# Designing a minibinder against the endonuclease PdeM

The binder covered a surface of strands and loops, mostly near the C-terminus of its target, where hydrophobic side chains lie among lysines and a glutamate. The target was PdeM, a ligase-associated DNA damage response endonuclease from Bacteroidota, possibly just one domain of it. Nothing here was measured: all structures and outcomes are computed predictions.

Target sequence: MLEISLMGEQVRLLPEKAMYWEAKKSLIVSDLHWGKSAHFRKHGIAIPNQTQTGDEIRLASLIRRHRPERLIIAGDLFHSKSNQQVEVFSHFRQAHQSLHIDLVVGNHDILPRETYDAFRLEFHSECLTEGPFCFAHDMIPGKEQFVIHGHVHPALKIKSPGYNQPALKLCCFAEDRDRMILPAFGEFTGTHVLEAAHFRHLYLVAEQNVIQWK

Starting binder, 93 residues: SDDDDDDNYRISVTLLSVDEDDPDRVRLRINLRNIRTGRVISLTMRFYVEADDDGDDDTLTVSSRESDAEGGDNIFRLRRIGDNRWEVIALAR

In the starting model, binder Y9, I30, L32, I41, L43, M45 and F76 covered a nonpolar patch formed by target I158, P166, L168, L170, A206, I211 and W213. Binder R46 formed a salt bridge with target E207, and binder D73 paired with target K157 and K169. Each trial applied one or more swaps to the running best, which was initially the starting binder.

## Trial 1: I11E/R46K

With I11E/R46K, the binder was predicted to bind far more weakly. Strand residue I11 had made a backbone hydrogen bond to target S160, and R46 had paired with target E207. The variant could not be placed reliably, so its contacts are unknown. A charge beside the nonpolar patch was plausibly costly, but the swaps were not tested separately.

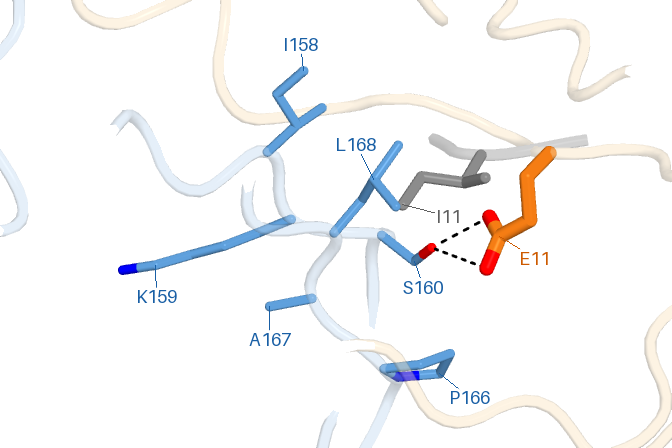
I11E near target I158, S160, P166 and L168, with the old side chain gray, the new one orange and target residues blue. These views use one predicted model apiece and draw its polar contacts as dashes; the text follows the consensus of the predictions, so the two can differ.

## Trial 2: S1W/R93W

S1W/R93W left predicted binding essentially unchanged. Neither terminal tryptophan found a lasting partner, although R93 had brushed target Y163 and N164. A hydrogen bond from binder L91 to target N164 also disappeared. A large hydrophobic ring presumably offers little unless it is held against a surface.

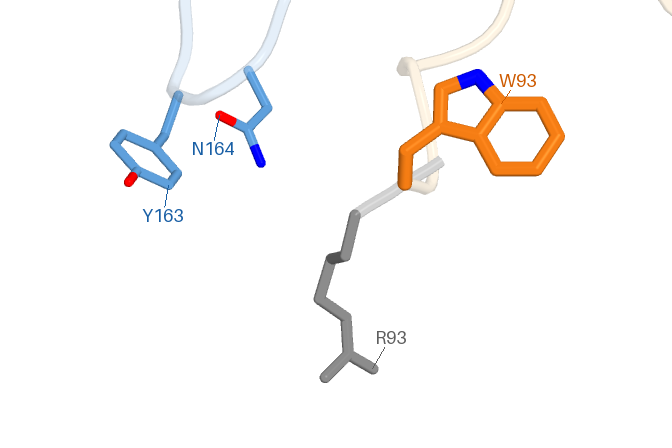
R93W with target Y163 and N164.

## Trial 3: I89L

I89L ranked level with the running best. Both side chains at this loop position only grazed target P166, so a change in branching had little to act on.

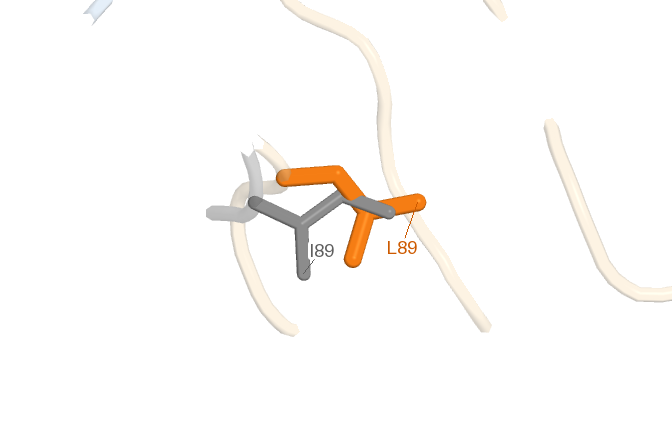
I89L, with no target residue near enough to be drawn.

## Trial 4: R10Y/R46E

The R10Y/R46E variant was expected to be a weaker binder. Strand position 10 stayed marginal to target S160, while E46 put a negative charge beside target E207 in place of a salt bridge. The binder repositioned, gaining a bridge from its E50 to target K42 but losing those from its D73 to target K157 and K169. Charge repulsion is a likely cause, though it was not isolated.

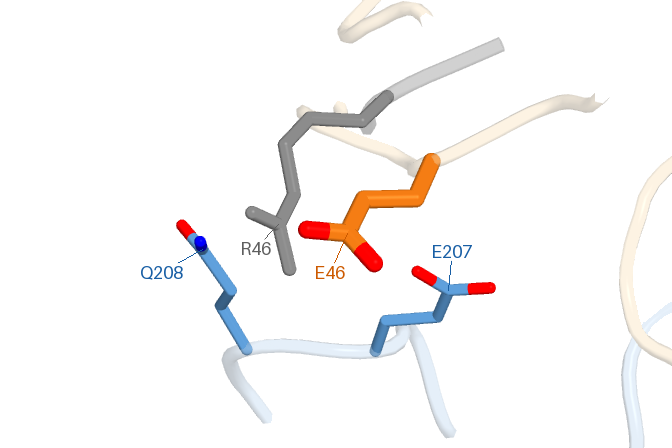
R46E with target E207 and Q208.

## Trial 5: D6P

D6P improved predicted binding and became the running best. The aspartate, in the N-terminal loop, had no lasting partner. Proline nestled against target L156, I158, A196 and W213, and as the binder settled into a new position, its P6, N8 and Y9 formed backbone hydrogen bonds with target K159 and S160. Binder D5 gave up its salt bridge to target K214. Proline probably helped by covering a nonpolar spot while stiffening the loop.

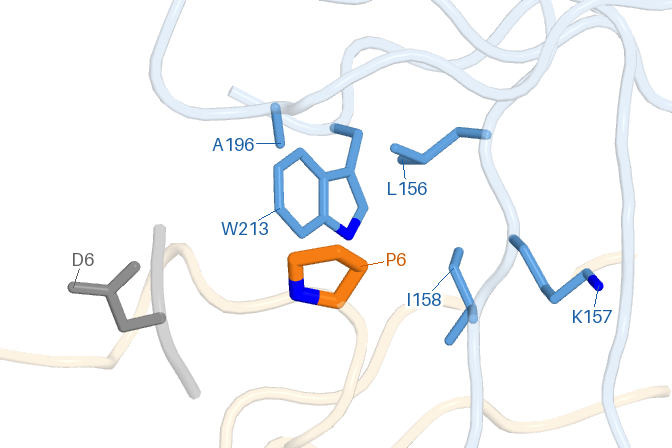
D6P with target L156, I158, A196 and W213, the old binder overlaid on the new pose.

## Trial 6: R39M/F76M

Predicted binding was weaker with R39M/F76M. R39 had hydrogen-bonded to the backbone of target W213, and F76 had rested on target P166 and L168. Neither methionine kept a stable contact from these strand positions. Methionine cannot donate arginine's hydrogen bonds and lacks phenylalanine's flat face, so either loss could have mattered.

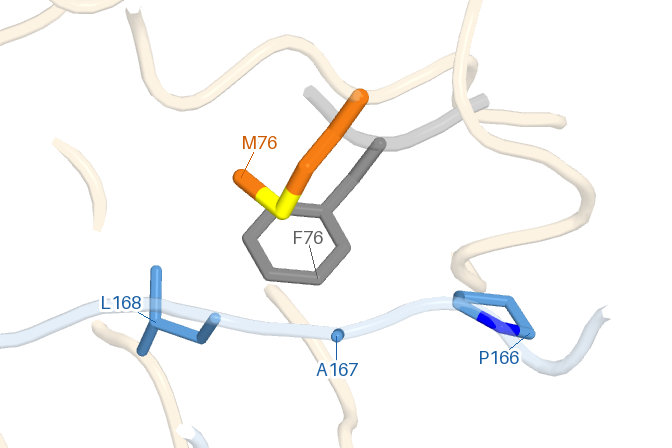
F76M with target P166, A167 and L168.

## Trial 7: I11F/V88A

The I11F/V88A variant was predicted to bind more tightly, and both swaps were carried forward. Where I11 had reached only target A167, F11 spread across target I158, K159, P166, A167 and L168. On another strand, A88 lost the valine's contact with target P166, and binder P6 and N8 lost their backbone bonds to target K159. Fuller burial of the patch by the ring is the likeliest explanation, although V88A may have contributed.

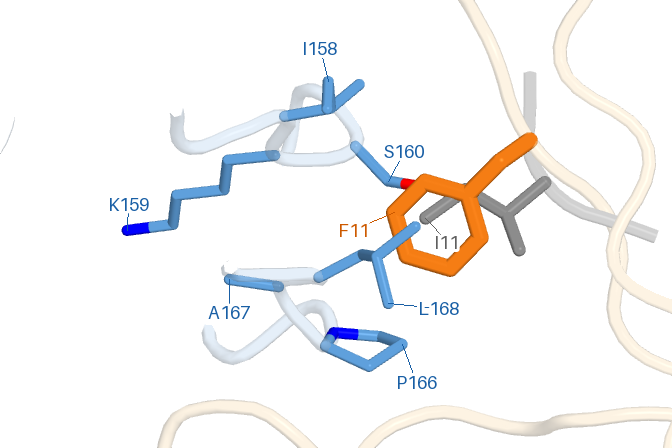
I11F with target I158, K159, P166, A167 and L168.

## Trial 8: A90P

A90P made no real difference to predicted binding. Alanine skimmed target N164 and Q165, and proline extended that light contact to target Y163. This C-terminal loop position accepted a rigid ring but gave it little to cover.

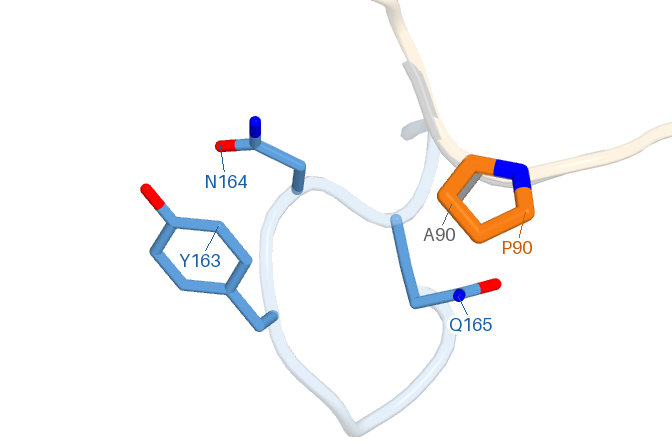
A90P with target Y163, N164 and Q165.

## Trial 9: S67A

After S67A, predicted binding was about the same. The loop serine had only approached target K169, whereas alanine made a backbone hydrogen bond to it and lay against both K169 and target L170. The contacts do not explain why this brought no gain.

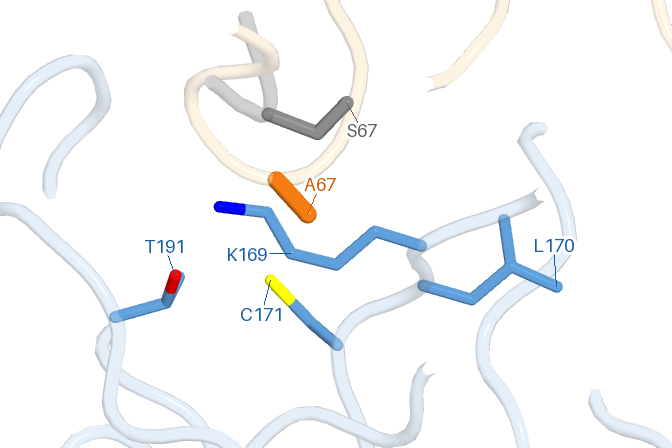
S67A with target K169, L170, C171 and T191.

## Trial 10: D7N/A92P

D7N/A92P ranked alongside the running best and was not kept. In the terminal loops, N7 gained contact with target K159 and P92 made a backbone hydrogen bond to target N164. Binder P6 and N8 recovered their bonds to target K159, but binder R10 left target P161 and binder I30 left target L168. Gains and losses may have cancelled.

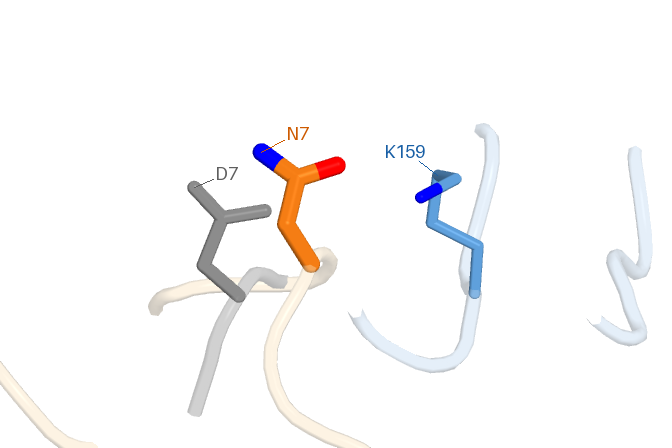
D7N with target K159.

## Trial 11: D4R/Y9P/T44P/D52I

Predicted binding was greatly reduced by D4R/Y9P/T44P/D52I. R4 lost the aspartate's contacts with target W213 and K214, perhaps repelled by the lysine. P9 still met target W213 and added target I158, P44 stayed peripheral, and position 52 remained away from the target. Both prolines fell in strands, where their lack of a backbone NH can disrupt pairing. The damage may therefore have involved the binder's own fold.

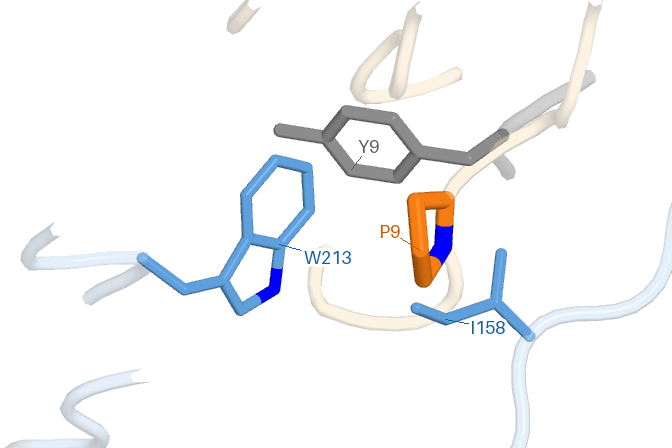
Y9P with target I158 and W213.

## Trial 12: F11L/M45V/R46N/R65M

The F11L/M45V/R46N/R65M variant ranked lower. L11 retained only target A167 and L168 from the ring's broad footprint, and the shorter V45 no longer reached target L170. N46 hydrogen-bonded to target E207 but could not form a salt bridge. Closer contact between loop residue M65 and target F188 apparently did not make up for these losses.

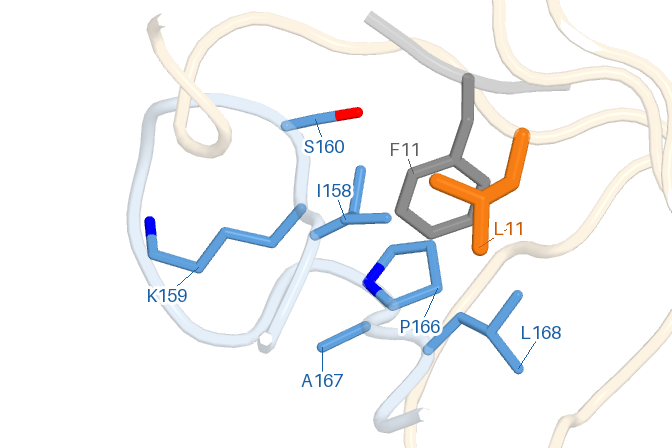
F11L with target I158, K159, P166, A167 and L168.

## Trial 13: E66Q

Predicted binding held steady with E66Q. This loop residue was at the fringe of target E187 before and after, so any repulsion relieved by removing its charge was probably small.

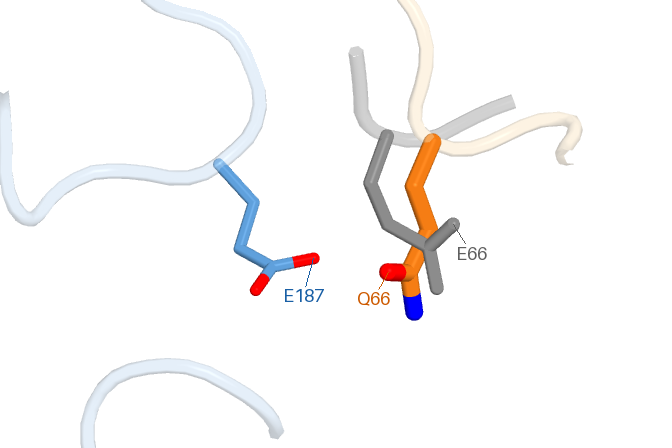
E66Q with target E187.

## Trial 14: L32Q/I41R

L32Q/I41R was expected to make a much weaker binder. Strand residue L32 had lightly touched target I158, L168 and W213, and I41 had leaned on that same tryptophan. No dependable binding arrangement emerged for the variant. Polar and charged groups probably fit poorly against this greasy surface, and they may also have unsettled the binder's sheet.

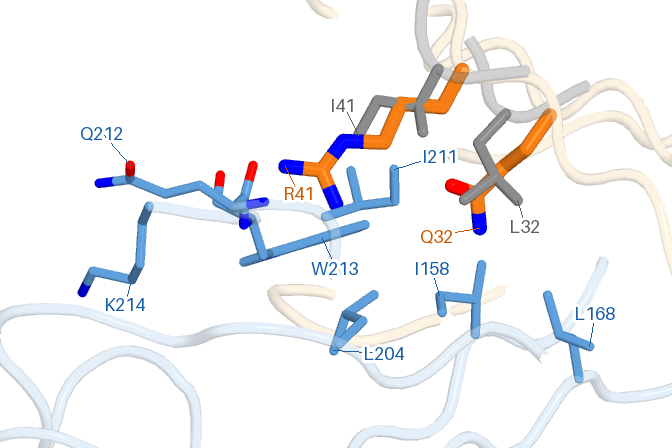
L32Q and I41R with target I158, L168, I211 and W213, the variant overlaid on the earlier design's pose.

## Trial 15: D4L/D73S/F76H/A92G

With D4L/D73S/F76H/A92G, predicted binding was far weaker. L4 lay against target W213 and K214 without the earlier backbone hydrogen bond, and G92 stayed marginal to target N164. In its loop, S73 lost the aspartate's salt bridges to target K157 and K169. The more polar H76 kept target L168 but let go of target P166. The changes at 73 and 76 are the likeliest causes, though neither was tested alone.

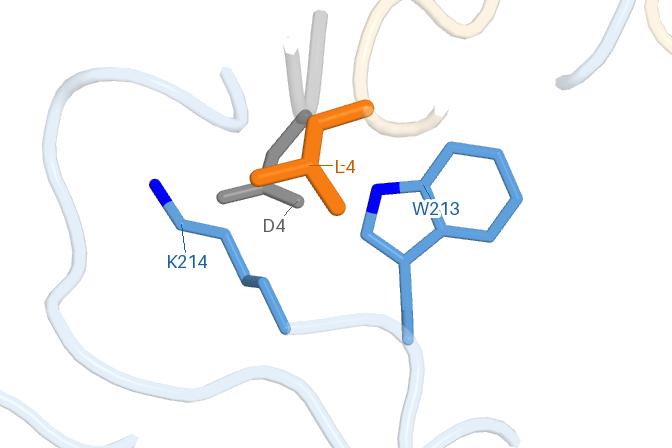
D4L with target W213 and K214.

## Trial 16: D4Y/D7N/S63A/R93Q

The D4Y/D7N/S63A/R93Q variant was expected to be a stronger binder and took over as the running best. Y4 kept the backbone hydrogen bond to target W213 and the contact with target K214, and now also lay against the tryptophan. N7 met target K159, and binder P6 and N8 regained their backbone bonds to it. Strand residue A63 stayed clear of the target, and Q93 only brushed target N164.

The same K159 contacts had appeared in trial 10 without benefit. That points toward the tyrosine, whose ring suits both an indole and a lysine's aliphatic stem, but no variant isolated it.

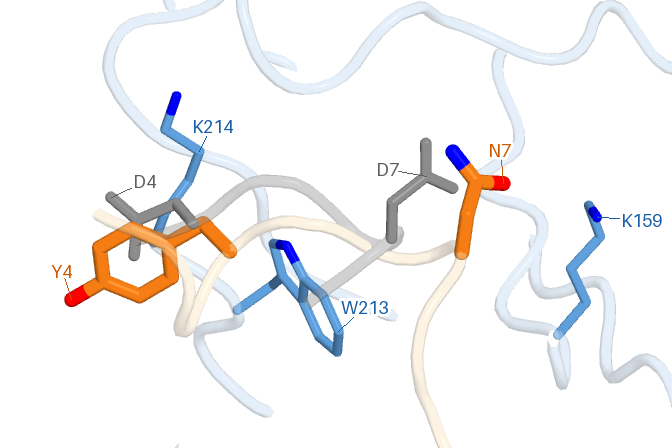
D4Y and D7N with target K159, W213 and K214.

## Trial 17: D5E/N7S/L43M/A92T

D5E/N7S/L43M/A92T ranked far lower. E5 lost a faint contact with target W213, S7 drew back from target K159, and T92 lost the backbone hydrogen bond to target N164. Strand residue M43 kept the leucine's contacts with target L168, A206 and I211 and added target L170. Binder P6, N8 and Y9 all lost their backbone bonds to target K159, so a loosened N-terminal segment may have outweighed the wider coverage.

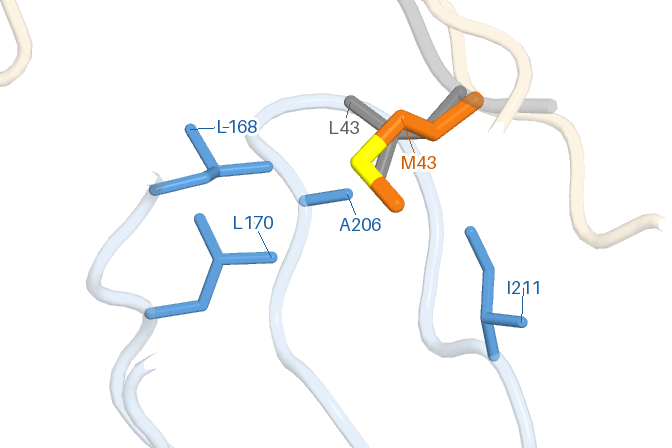
L43M with target L168, L170, A206 and I211.

## Trial 18: F11L/L43N

The F11L/L43N variant was predicted to bind much more weakly. L11 made a backbone hydrogen bond to target S160 but retained only target P166 of the ring's partners. N43 hydrogen-bonded to target N209, abandoning target L168, A206 and I211. The new polar bonds seem to have been a poor exchange for buried nonpolar surface.

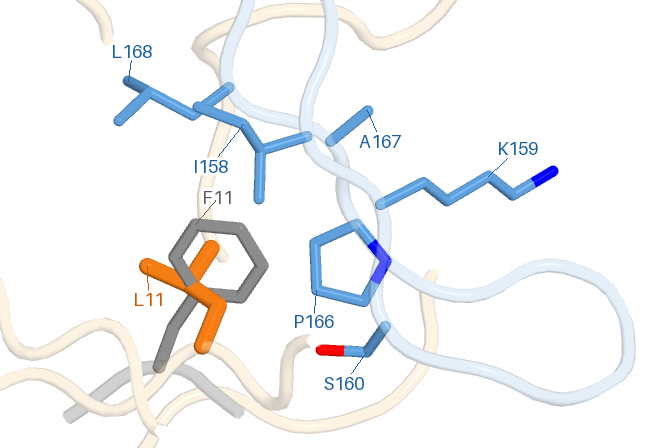
F11L with target I158, S160, P166, A167 and L168.

## The final design

The best design overall came from trial 16 and carried D4Y/D6P/D7N/I11F/S63A/V88A/R93Q. It was predicted to bind far more tightly than the starting binder, and its interface was modelled with confidence.

Final sequence: SDDYDPNNYRFSVTLLSVDEDDPDRVRLRINLRNIRTGRVISLTMRFYVEADDDGDDDTLTVASRESDAEGGDNIFRLRRIGDNRWEAIALAQ

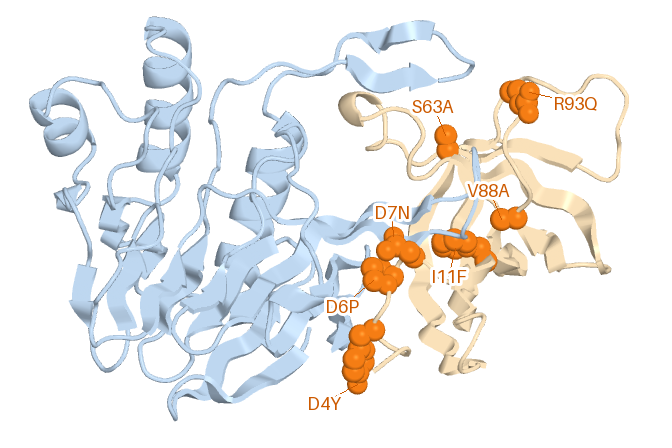
The final complex, with the target pale blue, the binder pale orange and side chains that differ from the start as orange spheres.

## What this target wants from a binder

The predictions favor broad hydrophobic cover of target I158, P166, L168, L170, I211 and W213. In the final model, this came from aromatic rings at binder positions 9, 11 and 76 and nonpolar chains at 32, 41, 43 and 45. They also favor proline at binder position 6, the only improvement traced to a single swap. Tyrosine at 4 plausibly added cover at target W213 and K214, while the neighboring loop paired with the backbone of target K159 and S160.

Around the patch, the predictions favor complementary polar groups: binder R46 opposite target E207, binder D73 between target K157 and K169, and binder R39 at the backbone of target W213.

Variants that put polar or smaller side chains on the patch, removed those salt bridges or introduced prolines into strands ranked lower, although such swaps always came in groups. Swaps at peripheral binder positions 1, 66, 67, 89 and 90 made little predicted difference.